The target is a DUF1284 domain-containing protein from Ferroglobus. Its site is made of loops and adjoining stretches of helix, where glutamates lie among aromatic side chains and exposed backbone.

Target sequence: MSKLRGHHLICLNFFKGEGYSEEFVEAVRKAVSSEKVVVVSGGDDVCEKCPSWENGCKSYGEDYIRRIDELALSLLGIKEGEEVSWKEIRDRLKGAMKTWRREVCSECEWLKVCRETEIWKSV

Starting binder sequence: SNVPPPEMSRRERIAMMKELHQLMIPIMEELRAQGASQRELMRVRRQIMREFFRAKRRAHRAAQ

In silico complex, binder last:
Amino acid sequence: MSKLRGHHLICLNFFKGEGYSEEFVEAVRKAVSSEKVVVVSGGDDVCEKCPSWENGCKSYGEDYIRRIDELALSLLGIKEGEEVSWKEIRDRLKGAMKTWRREVCSECEWLKVCRETEIWKSV
Amino acid sequence: SNVPPPEMSRRERIAMMKELHQLMIPIMEELRAQGASQRELMRVRRQIMREFFRAKRRAHRAAQ
């Protein structure tokens, strides 16, 4: 069962073979192919395959990433340590997306990739 | 603009995004070491992304 930090519960719904390396893409594919994931604080199974990761996110800064993790969990109504299904996450995703688009996606290098997906358009 | 050039393959997009992050990391680390606020970091990040994708679009057009 993959371990995911808060913002990955939202963002990985929109990733279809994109990422920073083939190892990163495979970690994402494994996480989204499972029925359930475990919510963790800090670095997760995807972070471990990210070229920016070295005991913290070196691109955005770990403090920023932890703040958007907390925002994601608050918007989804999910707590650290929970096991959650992708069905549960998707059922709550529409309610999260207005705030998430405004506060997070507006600053993201992946915005144009995510916004072209059918899931993005449905939520 | 913060968009990859059109007609890029998936593998080319992965390589480009890796290149962006490798460029970004030492700049962000230096700014953080100097005490830059998160607002300053995000502003500089936006500028780097804008310039990076602009350069990639120019190089892509020149290769056609």

The 64-residue minibinder has an N-terminal loop and two helices. Helix 1 runs past target Glu18, Tyr20 and Lys58, while helix 2 faces target Tyr60, Glu107 and Glu109. All structures here are computed, so every binding effect is a prediction rather than a measurement. Each variant is made from and compared with the best design so far, called the reference, which changes only when a variant improves on it.

## Variant 1: Pro4→Phe/Lys18→Ala

Binder Pro4, in the loop, has no lasting target contact, and Lys18, in helix 1, only grazes target Tyr20. Versus the starting design, the variant is predicted to bind better. Phe4 rests against target Val113, while Ala18 still grazes target Tyr20. The added hydrophobic contact may help, although the two effects cannot be separated. Both substitutions enter the reference.

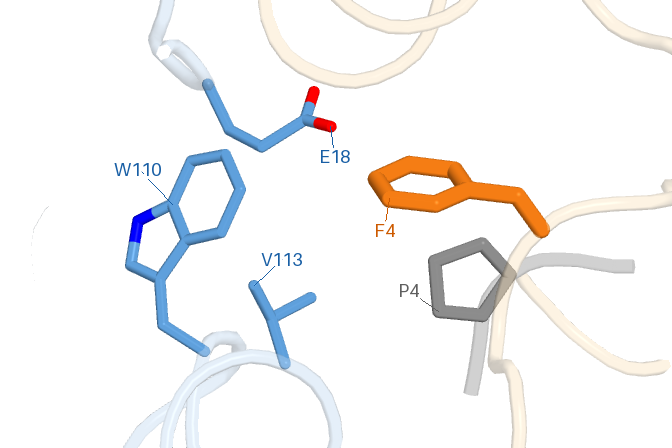
Pro4→Phe, with the old side chain in gray, the new one in orange, and target Glu18, Trp110 and Val113 in blue. In every panel, a dashed line is a polar contact in that particular model; only those that persist from model to model count as bonds in the text.

## Variant 2: Arg10→Asn/Phe53→Leu

Binder Arg10, in helix 1, brushes target Gly17 and Glu18; Phe53, in helix 2, has no consistent target partner. The predicted binding outlook is strongly negative. No reliable bound arrangement emerges, and the sparse original contacts do not explain so large a loss.

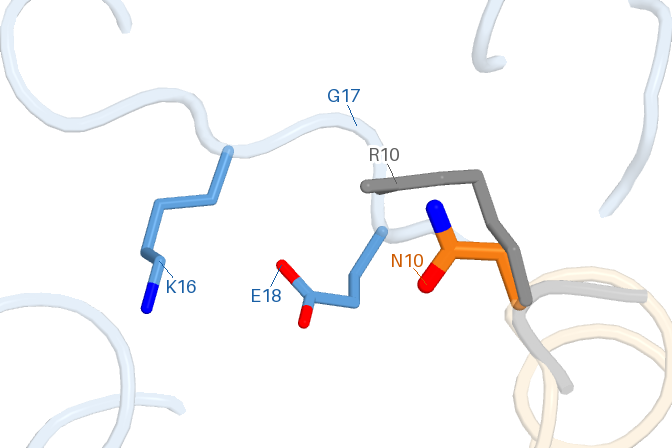
Arg10→Asn beside target Lys16, Gly17 and Glu18.

## Variant 3: Arg10→Phe/Met28→His

Both binder positions lie in helix 1, with Arg10 lightly touching target Gly17 and Glu18, and Met28 skimming Lys58 and Ser59. The prediction classifies this pair as strongly affinity-reducing. The binder's placement becomes uncertain. Losing a positive charge near target glutamates may matter, but His28 could also contribute.

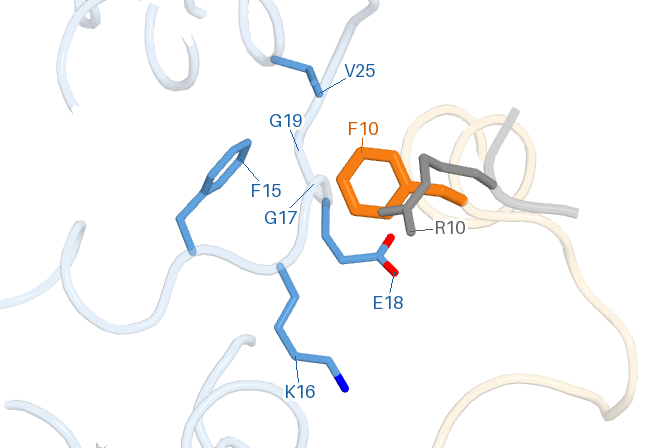
Arg10→Phe overlaid on the reference pose, near target Phe15, Gly17, Glu18 and Val25.

## Variant 4: Leu20→Met

Binder Leu20, in helix 1, lies against target Glu109. After this substitution, the binder is expected to lose affinity relative to the reference. Met20 scarcely reaches Glu109. Elsewhere, binder Phe4 leaves target Val113, and binder His21 loses its hydrogen bond to target Tyr20. Flexible methionine probably supports this part of the interface less firmly than branched leucine.

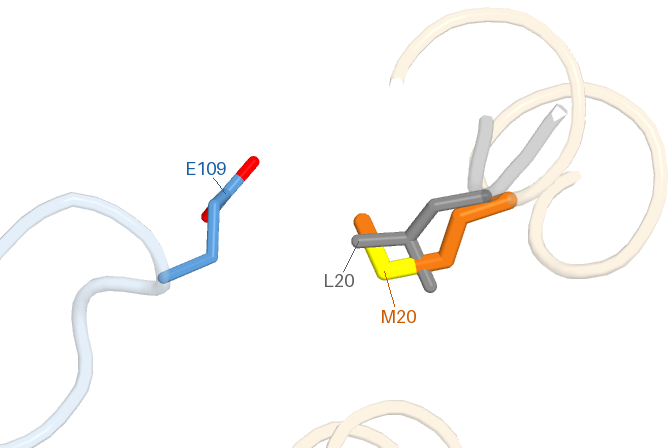
Leu20→Met beside target Glu109.

## Variant 5: Arg10→Leu/Arg32→Asn

Binder Arg10 grazes target Gly17 and Glu18, while Arg32, at the other end of helix 1, hydrogen-bonds to the backbone of target Lys58 and Ser59. The prediction is a far worse binder. Its new contacts cannot be assigned with confidence. Asparagine may be too short to reach that backbone, though the loss of Arg10 is an equally possible cause.

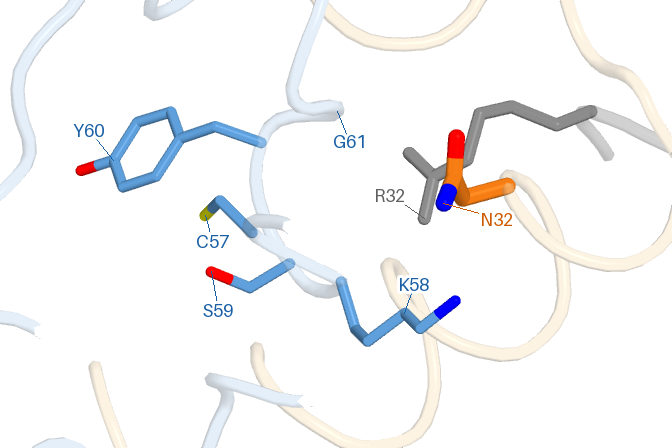
Arg32→Asn beside target Cys57 through Gly61.

## Variant 6: Arg45→Glu

Binder Arg45, in helix 2, hydrogen-bonds to target Ser59 and Tyr60, leans on that tyrosine, and forms a salt bridge with Glu109. Versus the reference, the variant is predicted to bind far worse. It has no dependable modelled pose. The charge reversal likely replaces attraction to target Glu109 with repulsion, and it also removes the side chain's hydrogen-bond donors.

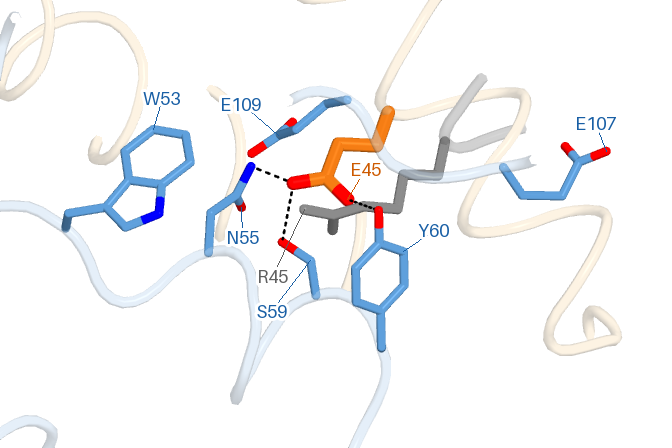
Arg45→Glu among target Ser59, Tyr60, Glu107 and Glu109.

## Variant 7: Ile14→Leu/Glu29→Gln

In binder helix 1, Ile14 nestles against target Gly19, Tyr20, Ser21 and Val25, and Glu29 forms a salt bridge with target Lys58. The computed binding outlook is negative. Leu14 meets target Glu18 and Val113 instead, and Gln29 touches Lys58 without the charge pairing. Binder Met28 gains contact with target Ser59, while binder Phe4 and Arg46 lose their packing against Val113 and Glu107, respectively. The binder appears to shift, perhaps because of the altered branching, the missing salt bridge, or both.

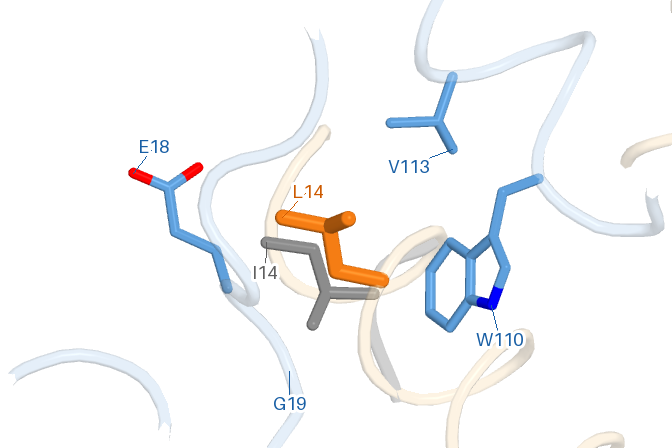
Ile14→Leu, with the earlier binder overlaid on the new pose, near target Glu18, Gly19, Trp110 and Val113.

## Variant 8: Arg10→Asp/Arg32→Lys

Binder Arg10 sits at the edge of target Gly17 and Glu18, and Arg32 bonds to the target backbone at Lys58 and Ser59. This pair is predicted to be strongly affinity-reducing. The bound geometry is left uncertain. Aspartate may be repelled by target Glu18, and lysine, although positive, may not reproduce arginine's hydrogen bonds.

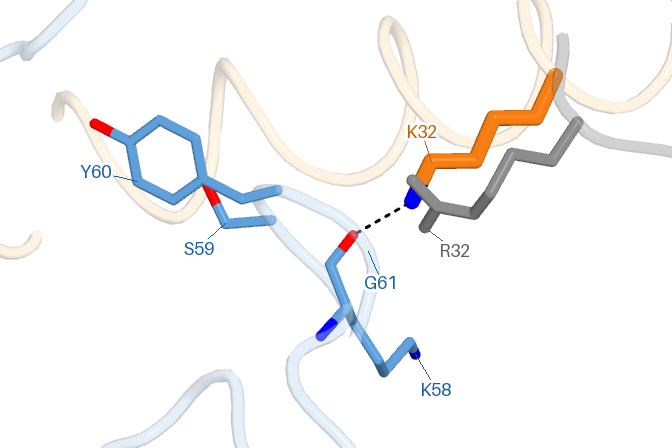
Arg32→Lys beside target Lys58 through Gly61.

## Variant 9: Arg32→Leu/Met42→Tyr

Binder Arg32 holds the backbone of target Lys58 and Ser59, while Met42, in helix 2, fits against target Tyr60, Tyr64 and Glu107. After these substitutions, a large loss in affinity is expected. Leu32 touches target Lys58, Tyr60 and Gly61 without hydrogen bonding, and Tyr42 retains only Glu107. Binder Ile25, Met28 and Glu29 gain packing, but Phe4 leaves target Val113 and Ile14 leaves target Gly19 and Tyr20. The new packing apparently cannot replace the lost bonds and aromatic contacts.

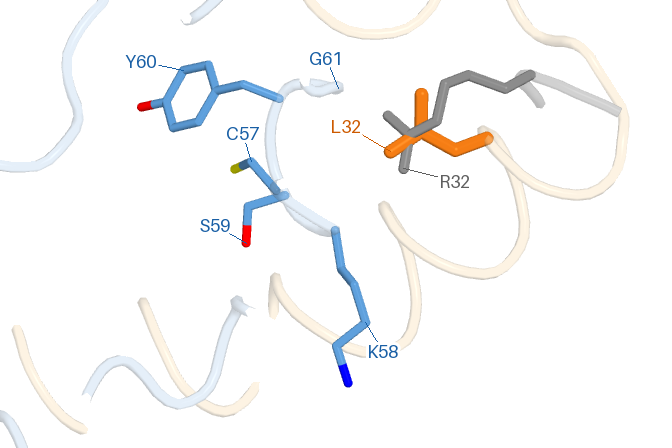
Arg32→Leu beside target Cys57 through Gly61.

## Variant 10: Arg13→Thr/Arg45→Glu

Binder Arg13, in helix 1, lies along target Glu18 in a salt bridge; Arg45 engages target Ser59, Tyr60 and Glu109. The computed result is a much worse binder. No trustworthy pose is found. Because Arg45→Glu is already very damaging alone, this variant says little about Thr13.

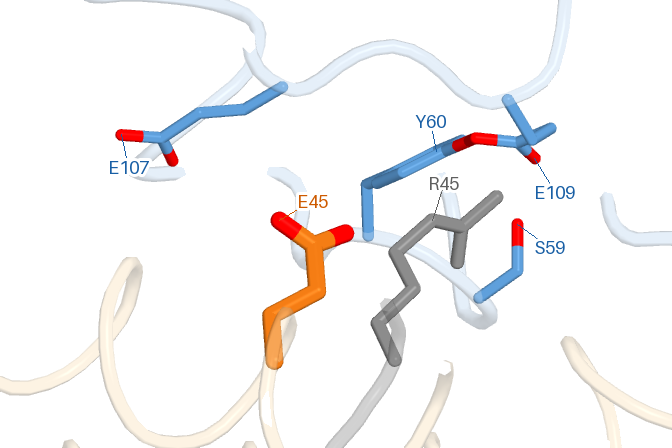
Arg45→Glu near target Ser59, Tyr60, Glu107 and Glu109.

## Variant 11: Ile14→Gln

Binder Ile14 presents a nonpolar side chain to target Gly19, Tyr20, Ser21 and Val25. Versus the reference, the variant is predicted to bind about equally well. Gln14 gives up Val25, keeps the other contacts, and hydrogen-bonds to the backbone and side chain of target Glu22. These bonds may simply offset the lost packing and the cost of taking an amide out of water. Ile14 stays.

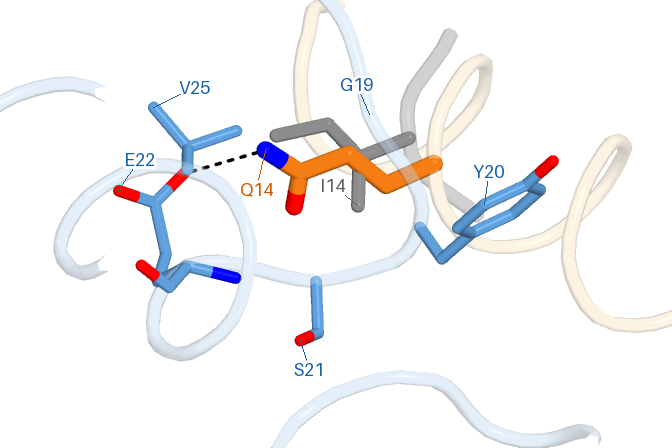
Ile14→Gln beside target Gly19, Tyr20, Ser21, Glu22 and Val25.

## Variant 12: Leu20→Asn/Arg46→Leu

Binder Leu20 contacts target Glu109, and Arg46, in helix 2, rests on target Glu107 and pairs with its charge. The modelled binding outlook is strongly negative. The binder cannot be placed reliably. Reduced packing at position 20 and loss of the salt bridge could each loosen its hold on this acidic patch.

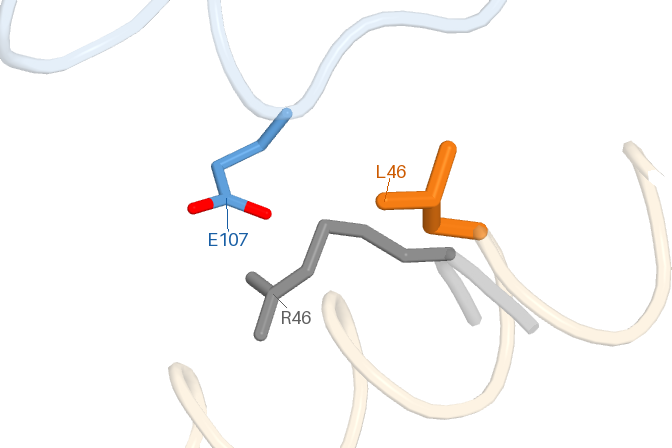
Arg46→Leu overlaid on the reference pose, beside target Glu107.

## Variant 13: Ser1→Trp/Arg45→Val

Binder Ser1, at the tip of the loop, brushes target Lys112 and Glu116, while Arg45 bonds to target Ser59, Tyr60 and Glu109. The predicted classification is strongly affinity-reducing. No well-defined complex results. Short, nonpolar valine cannot supply arginine's polar interactions, a plausible cause, although Trp1 may share the blame.

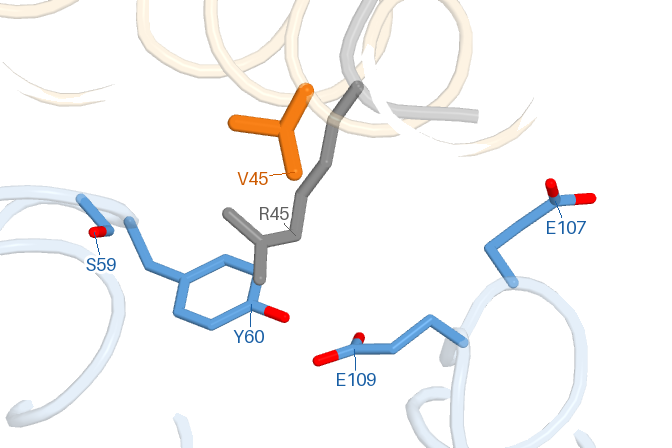
Arg45→Val among target Ser59, Tyr60, Glu107 and Glu109.

## Variant 14: Leu20→Tyr

Binder Leu20 touches target Glu109, but its side chain cannot form hydrogen bonds. After this substitution, the binder is expected to gain affinity over the reference. Binder Tyr20 hydrogen-bonds to Glu109 and sets its ring against target Trp110, so a rigid ring with a polar tip seems to suit both neighbors.

Elsewhere, binder Ile14 trades target Gly19 for Glu22, binder Met17 picks up Gly19, and binder Arg46 bonds to the backbone of target Glu107. The binder's Val3 and Phe4 leave target Lys112 and Val113. Leu20→Tyr joins the reference.

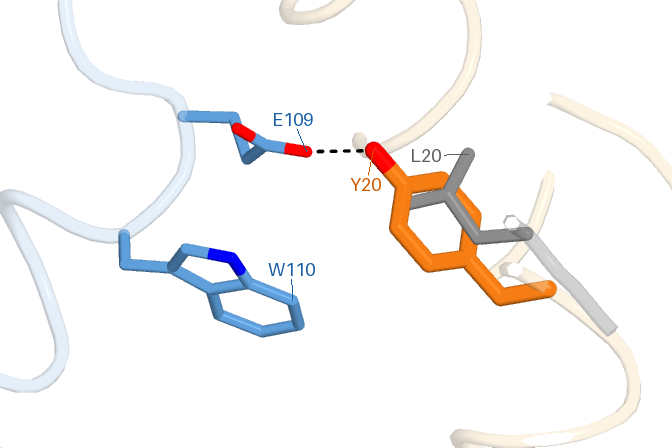
Leu20→Tyr beside target Glu109 and Trp110.

## Variant 15: His21→Leu/Arg32→Phe

Binder His21, in helix 1, sits against target Tyr20, Pro51 and Ser52, hydrogen-bonding to the serine. Binder Arg32 bonds to the backbone of target Lys58 and Ser59. The prediction is a far worse binder. Leu21 keeps only Pro51, and Phe32 finds no stable partner. Binder Phe4 and Arg10 make new contacts, but Arg13 loses its salt bridge to target Glu18 and Ile14 leaves target Glu22. Removing hydrogen bonds at both positions probably lets helix 1 slip.

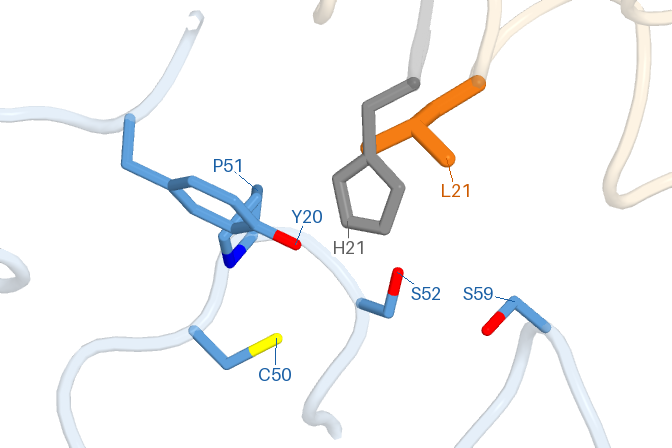
His21→Leu near target Tyr20, Pro51 and Ser52.

## Variant 16: Glu29→Tyr/Arg45→Lys

Binder Glu29 pairs with target Lys58, while Arg45 hydrogen-bonds to target Ser59 and Tyr60 and forms a salt bridge with Glu109. Versus the reference, the variant is predicted to bind better. Tyr29 lies along Lys58 and hydrogen-bonds to target Glu54. Lys45 keeps the bonds to Ser59 and the packing against Tyr60 and Glu109, but lacks the Tyr60 hydrogen bond and the salt bridge. Binder Tyr20 gains packing against target Glu109, while binder His21 and Ile25 lose theirs against Ser52.

Tyrosine's reach may supply the gain while lysine preserves enough of arginine's role, but neither is tested alone. Both enter the reference.

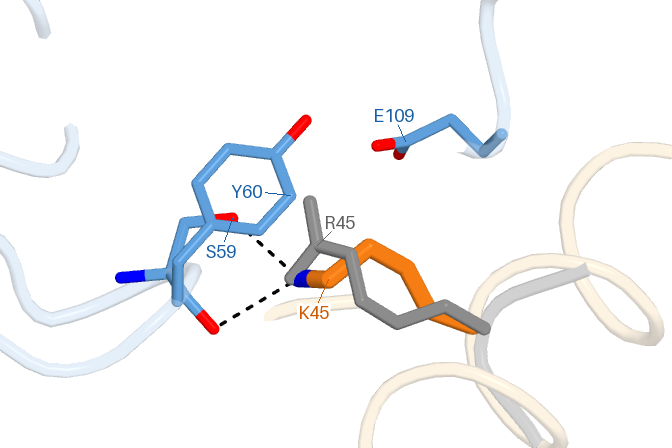
Arg45→Lys beside target Ser59, Tyr60 and Glu109.

## Variant 17: Ala18→Asn

Binder Ala18, in helix 1, makes only glancing contact with target Tyr20. The predicted binding outlook is neutral. Asn18 hydrogen-bonds to that tyrosine's backbone, perhaps merely replacing a bond to water. Ala18 stays.

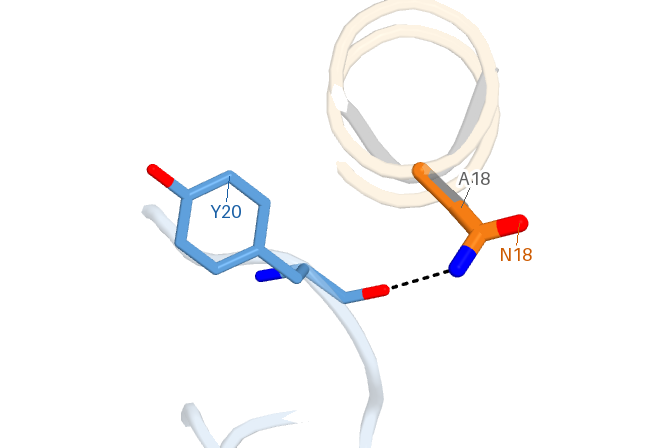
Ala18→Asn beside target Tyr20.

## What the target wants

The best design is variant 16, which carries Pro4→Phe/Lys18→Ala/Leu20→Tyr/Glu29→Tyr/Arg45→Lys. It is predicted to bind far better than the starting design, and its interface is modelled with confidence.

Final binder sequence: SNVFPPEMSRRERIAMMAEYHQLMIPIMYELRAQGASQRELMRVKRQIMREFFRAKRRAHRAAQ

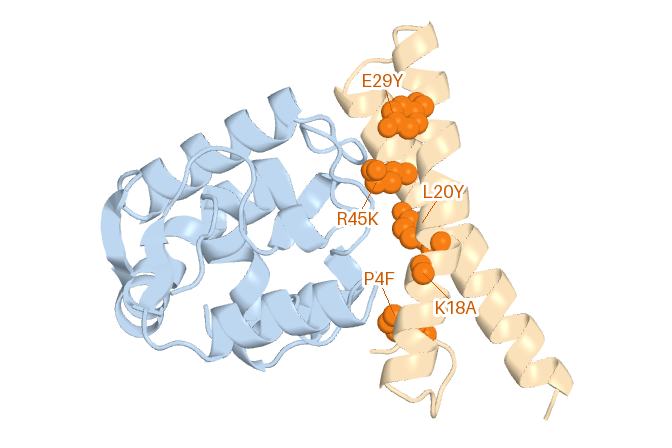
The final complex, with the target in pale blue, the binder in pale orange, and side chains that differ from the start as orange spheres.

The predictions favor side chains that combine packing with hydrogen bonding. The clearest case is tyrosine at binder position 20, facing target Glu109 and Trp110. Tyrosine at 29, histidine at 21 and arginine at 32 are also favored for their polar contacts, as is methionine at 42 for its fit against the target's tyrosines, though all on evidence from paired substitutions.

The predictions also favor positive charge opposite the target's glutamates. Binder position 45 suits a long, positive hydrogen-bond donor, either arginine or lysine. Arginines at 10, 13 and 46, which in the final model meet target Glu22, Glu18 and Glu107, appear worth keeping, although none is tested alone. Position 14 accepts isoleucine or glutamine, and position 18 alanine or asparagine.

The changes to avoid, by these predictions, are glutamate at binder position 45, methionine at 20, and combinations that replace the interface's arginines or histidine with purely hydrophobic side chains.